A lone leucine sits among charged residues on a loop near the N terminus of the target, cystatin-A from Lates. An 87-residue helical minibinder was modelled against this patch. All structures, and all gains, losses and neutral effects, were computational estimates rather than measurements.

Target: MSGFSPEKLADENVQRICDQAKAEVEKTTSKTYEEFTAVKYKEQSGAGQTFIIKVRVDNWIHLSVYKNPSGKIMLNGVQQDKNKPDSIEPF

Starting binder: MSLLKRLAEMSEEEMEELRRRVERMSAEEVERRVDELVEAARGDPYAREEFEDLREYLRNNPGESVEQRHSQLIFPLRVVRKELRRR

Computed backbone of the complex, before any changes:
Amino acid sequence: MSGFSPEKLADENVQRICDQAKAEVEKTTSKTYEEFTAVKYKEQSGAGQTFIIKVRVDNWIHLSVYKNPSGKIMLNGVQQDKNKPDSIEPF
Amino acid sequence: MSLLKRLAEMSEEEMEELRRRVERMSAEEVERRVDELVEAARGDPYAREEFEDLREYLRNNPGESVEQRHSQLIFPLRVVRKELRRR
Repeated sequence: MSGFSPEKLADENVQRICDQAKAEVEKTTSKTYEEFTAVKYKEQSGAGQTFIIKVRVDNWIHLSVYKNPSGKIMLNGVQQDKNKPDSIEPF
Repeated sequence: MSLLKRLAEMSEEEMEELRRRVERMSAEEVERRVDELVEAARGDPYAREEFEDLREYLRNNPGESVEQRHSQLIFPLRVVRKELRRR
């Protein structure tokens, strides 16, 4: 998707977004994660923001998360069984 | 005492003071600090990976704002500190 930013290094704000989505991610994957660390992401801004986030767990997953203008977080999807060098692709 | 051990032992007050100090750094000073972190981490695969990723990112993105650059330095430090304290 050409509307997404270049890949960015994660920061505290993106980690906070991950933390807010964690319970729904665990429900979706039927797993409990001890490590859940954002590493890199792409974002697309509009009225709200869409984040595609590479997250280190025991291996790697990618998250698609929407944050509306009021700051409400909605999990759009999870890609499991990723590898560290896998590129972040919009979904 | 090694740089990683000092990082692991830092209090939250010390981390906040570091954040304020980093806010005052030039891009060149941040790069020097990151080089030092990578060197200090050569015997620790977890820390090395985090700091090498940071170094590569900063080299490829020189035009980012000071605020963004500050956040990108502090977060990896907190990630590594948390891991070192867990061990």

That leucine was target L9. Each mutant was built from and compared with the template, the best design up to that point.

## Mutant 1

The replacements were R to N at position 19 and R to K at position 78. Both arginines had formed salt bridges with target E12. Predicted outcome: essentially no change in affinity, so the template stayed. K78 kept its bridge and packed against E12, while N19 lost contact, suggesting that the bridge from position 19 was dispensable.

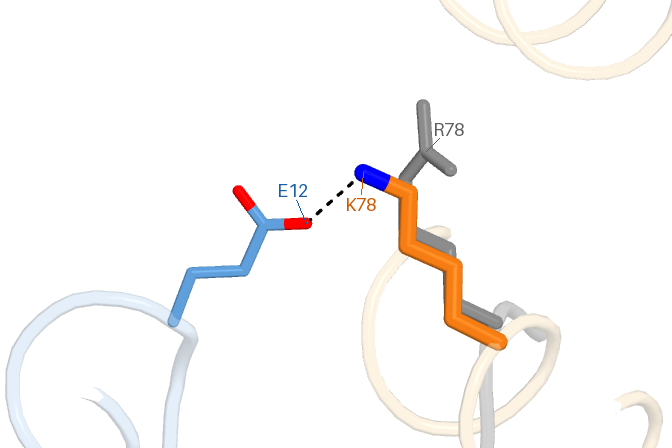
R to K at position 78 beside target E12, with the old side chain gray, the new one orange and target residues blue. These views use one predicted model apiece and draw its polar contacts as dashes; the text goes by what most predictions agree on, which may be fewer bonds.

## Mutant 2

R to K at position 86 replaced a helix 5 residue with no steady target contact. The change increased predicted affinity and was carried forward. K86 only grazed target E34, too little to explain the gain.

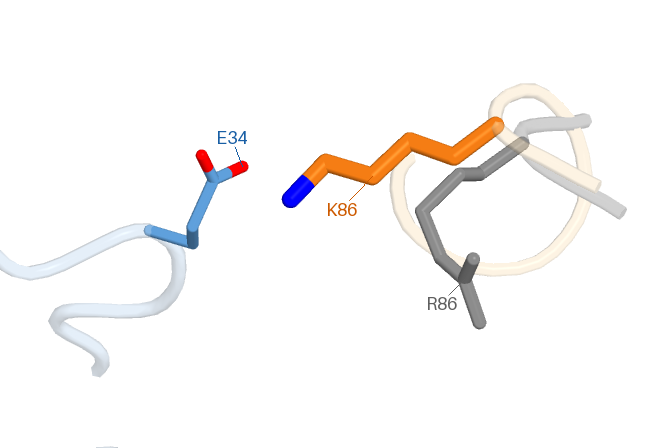
R to K at position 86, with target E34.

## Mutant 3

This mutant combined E to D at position 56, I to V at 74, F to Y at 75 and E to Q at 83. Only F75 had touched the target, packing against A10, D11, E12 and Q15. The set likely favored complex formation and became the template. Y75 kept that packing and added hydrogen bonds to target Q15 and the A38 backbone. Its hydroxyl was a plausible cause, though not isolated here.

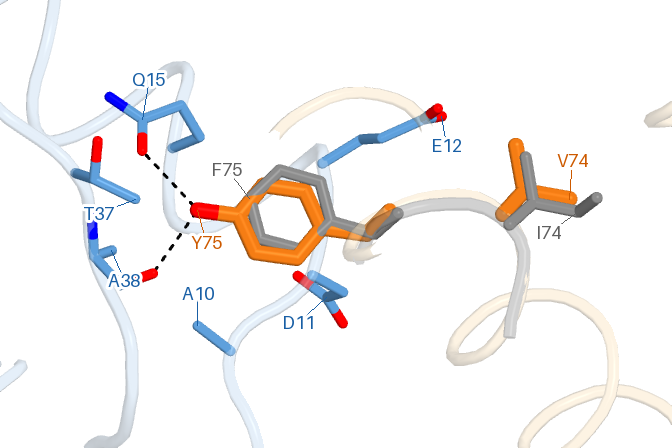
F to Y at position 75 and I to V at 74, with target A10, D11, E12, Q15, T37 and A38.

## Mutant 4

D to N at position 53 altered a helix 4 residue salt-bridged to target K84. Predicted outcome: a large loss of affinity, and the mutant was dropped. No reliable bound arrangement emerged. Asparagine is about the size of aspartate but neutral, so the charge probably mattered.

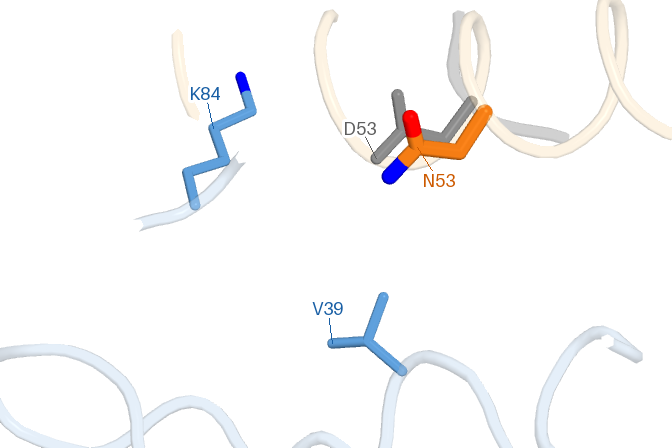
D to N at position 53, with target V39 and K84.

## Mutant 5

The replacements were R to L at position 48, Q to A at 72 and R to Q at 87. Only Q72 had a steady contact, against target L9. Together they decreased predicted affinity and were not kept. A72 scarcely reached L9, so lost packing was a possible cause.

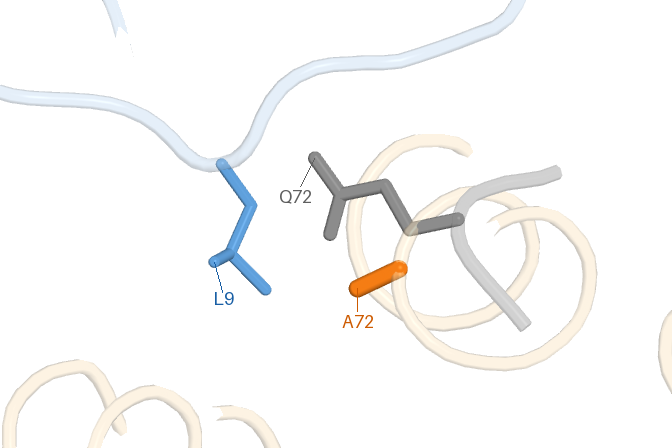
Q to A at position 72, with target L9.

## Mutant 6

Here E to A at position 49 joined E to I at 50 and Y to T at 75. E49 had bridged to target K84 and E50 to target R56, while Y75 had packed and hydrogen-bonded around Q15. The set likely disfavored complex formation strongly and was discarded. The model could not place the binder with confidence. Removing the acids or the ring might each have contributed.

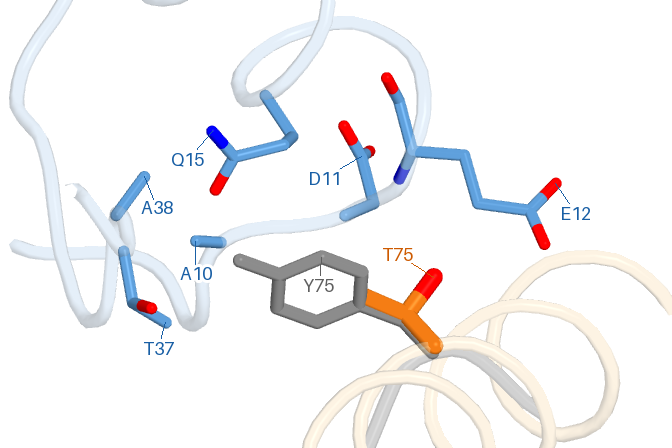
Y to T at position 75, laid onto the template's pose, with target A10, D11, E12, Q15 and A38.

## Mutant 7

This mutant carried R to N at position 19, D to Q at 53 and Y to H at 75. R19 no longer had a steady contact, D53 had paired with target K84, and Y75 had lain against A10, D11, E12 and Q15. Predicted outcome: loss of affinity, leaving the template unchanged.

Q53 gave up the bridge for packing on target L9, and binder E49 stopped packing on K84. H75 kept the A38 backbone bond but lost E12 packing and the Q15 hydrogen bond. New packing by binder L54 on L9 and V74 on E12 apparently did not compensate. Still, a complex could be modelled without the charge at position 53.

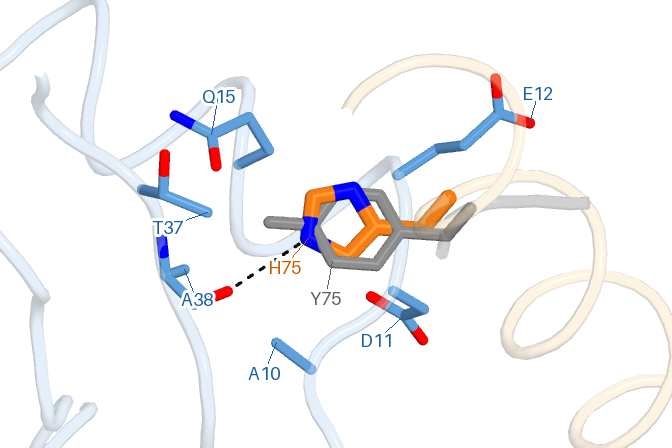
Y to H at position 75, with target A10, D11, E12, Q15 and A38.

## Mutant 8

The replacements were E to R at position 49, Q to F at 72, V to E at 79 and K to D at 86. The old residues had, respectively, bridged to target K84, packed on L9, packed on T37 and brushed E34. The changes sharply decreased predicted affinity and were dropped. No dependable complex was found. Like charges facing K84 or E34 may have repelled, but no single cause could be assigned.

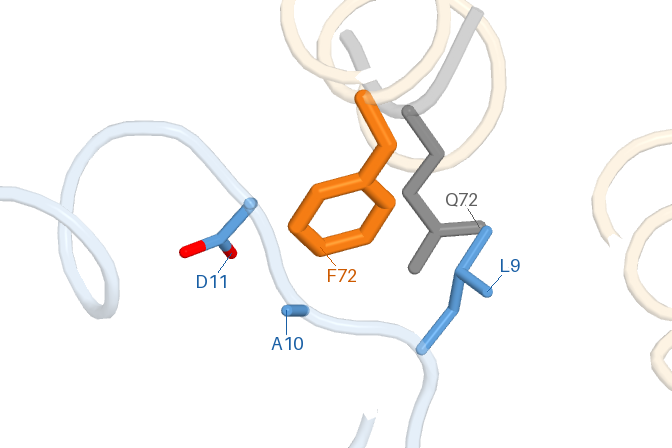
Q to F at position 72, laid onto the template's pose, with target L9, A10 and D11.

## Mutant 9

E to A at position 49 came with Y to R at 57 and V to T at 79. E49 had paired with target K84, Y57 had covered K8 and L9, and V79 had rested on T37. The combination likely disfavored complex formation heavily and was set aside. Its placement was uncertain. Besides the missing acid, an arginine near K8 may have been a poor substitute for an aromatic ring.

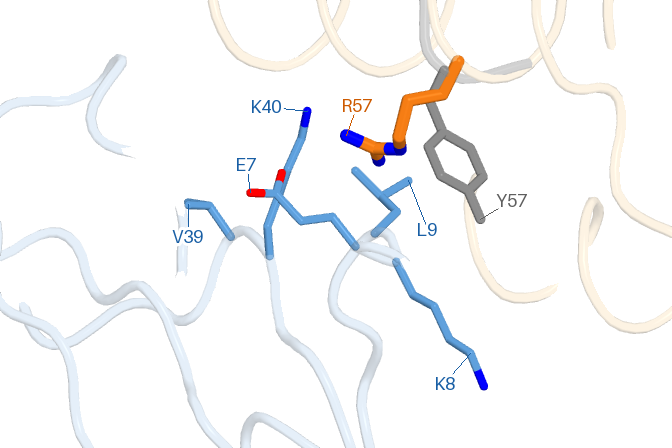
Y to R at position 57, laid onto the template's pose, with target E7, K8 and L9.

## Mutant 10

S to R at position 71 replaced a helix 5 residue lacking steady target contact. Predicted outcome: gain of affinity, making this the template. R71 had no steady partner either, so contacts did not explain the gain.

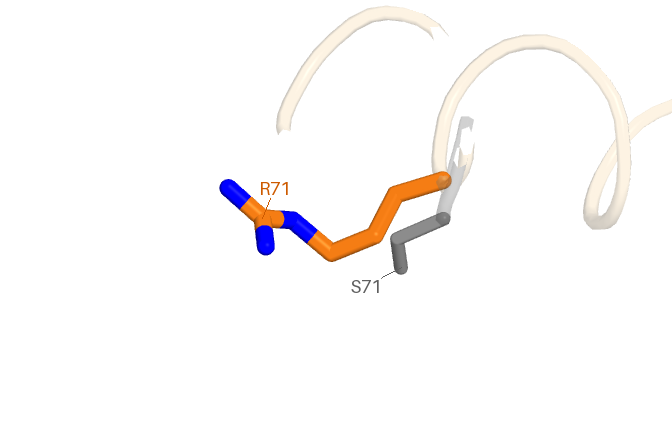
S to R at position 71, with no target residue close enough to draw.

## Mutant 11

The replacements were Y to W at position 46 and K to R at 86. Y46 had packed against and hydrogen-bonded to target E35 and R56, while K86 had skimmed E34. The pair greatly decreased predicted affinity and was not kept. No trustworthy pose resulted. Earlier designs had tolerated R86, so suspicion fell on the bulkier tryptophan, which lacks a hydroxyl.

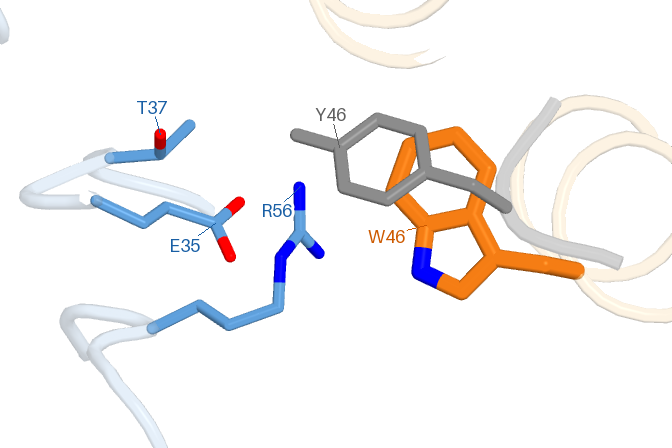
Y to W at position 46, with target E35, T37 and R56.

## Mutant 12

Y to F at position 75 removed the hydroxyl from the ring that had hydrogen-bonded to target Q15 and the A38 backbone. This likely disfavored complex formation, and Y75 stayed. F75 kept the packing but lost the hydrogen bonds, isolating the hydroxyl's contribution and supporting the reading of mutant 3.

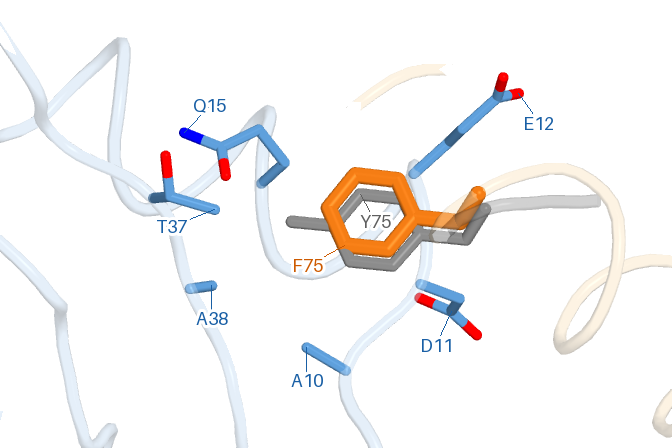
Y to F at position 75, with target A10, D11, E12, Q15 and A38.

## Mutant 13

R to K at position 78, this time alone, altered the salt-bridge partner of target E12. Predicted outcome: no appreciable change in affinity, and R78 was retained. K78 bridged to and packed on E12, so either cation seemed to serve.

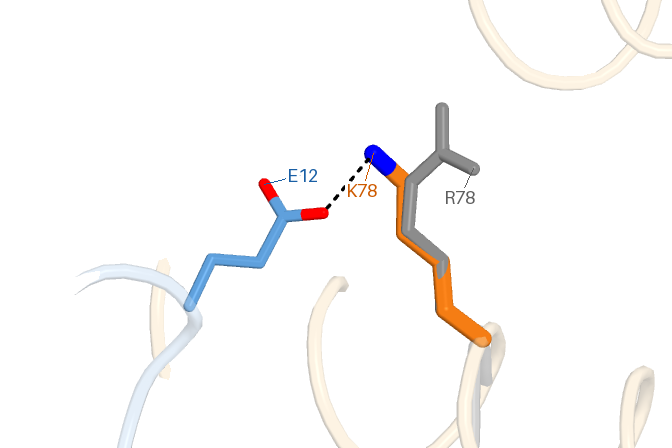
R to K at position 78, with target E12.

## Mutant 14

M to S at position 1 accompanied Q to D at 68. Neither old residue had steadily touched the target. The changes increased predicted affinity and were carried forward. Neither new residue made steady contact, although binder R78 gained packing on target E12. The cause remained unclear.

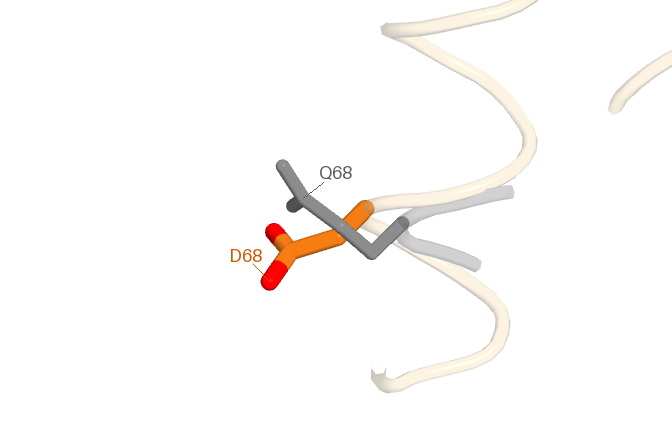
Q to D at position 68, with no target residue close enough to draw.

## Mutant 15

The replacements were P to A at position 45, R to M at 69 and P to L at 76, all at sites without steady target contact. They likely favored complex formation and entered the template.

The new residues made no steady contacts, but others shifted. Binder D68 now packed on and bridged to target K8, and R71 packed on target D11. Binder R78 lost E12, and Y46 stopped packing on E35. Removing prolines from helices 4 and 5 may have let them settle differently, though no replacement was tested alone.

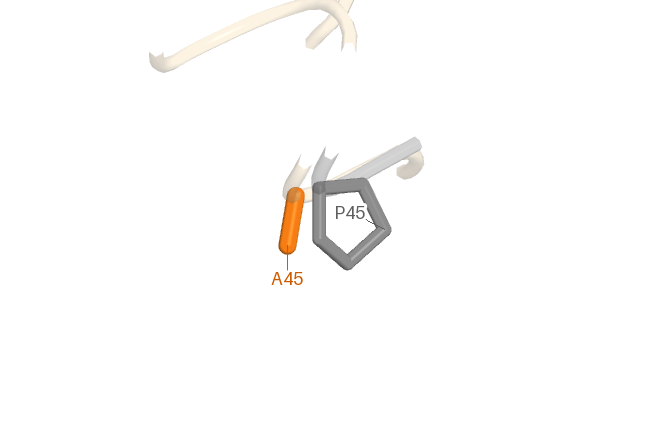
P to A at position 45, with no target residue close enough to draw.

## Mutant 16

R to H at position 71 replaced an arginine that by then packed on and salt-bridged to target D11. Predicted outcome: loss of affinity, so R71 stayed. H71 hardly reached D11, probably because histidine is shorter and mostly neutral.

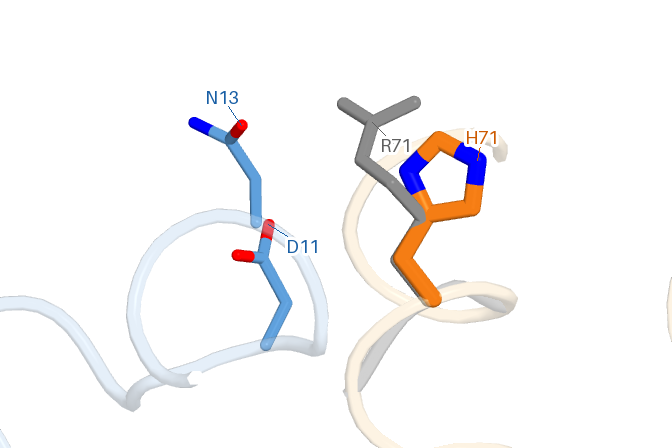
R to H at position 71, with target D11 and N13.

## The final design

Mutant 15 was the best overall, with a confidently modelled interface and far better predicted binding than the start. It accumulated the replacements of mutants 2, 3, 10, 14 and 15.

Final binder: SSLLKRLAEMSEEEMEELRRRVERMSAEEVERRVDELVEAARGDAYAREEFEDLRDYLRNNPGESVEDMHRQLVYLLRVVRKQLRKR

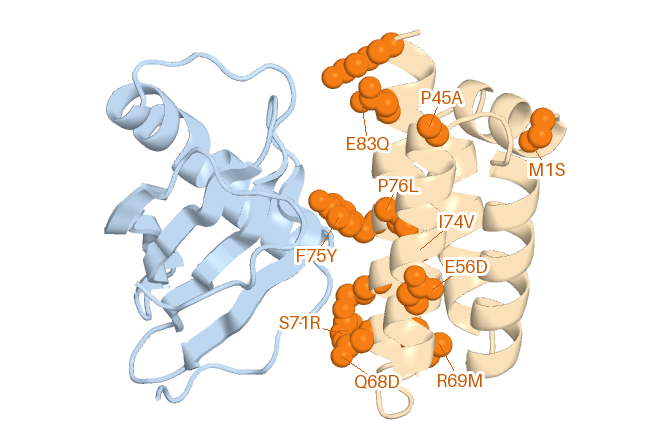
The final complex, with the target pale blue, the binder pale orange and side chains that differ from the start as orange spheres.

## What the target wanted

The predictions favored an interface carried by binder helices 4 and 5. On helix 4, acidic E49 and D53 faced target K84, and E50 faced target R56. Y46 hydrogen-bonded to E35 and packed on R56, while Y57 covered K8 and L9.

On helix 5, they favored tyrosine at position 75, for its ring and its hydrogen bonds to target Q15 and the A38 backbone, and a long cation at 71 for target D11. An acid at 68 met target K8, Q72 packed on L9, and compact V79 sat on T37.

Single replacements argued against asparagine at binder position 53, phenylalanine at 75 and histidine at 71. With less certainty, combined ones argued against losing the acids at 49 and 50, tryptophan at 46, arginine at 57, much smaller or bulkier residues at 72, polar residues at 79, and the helical prolines at 45 and 76.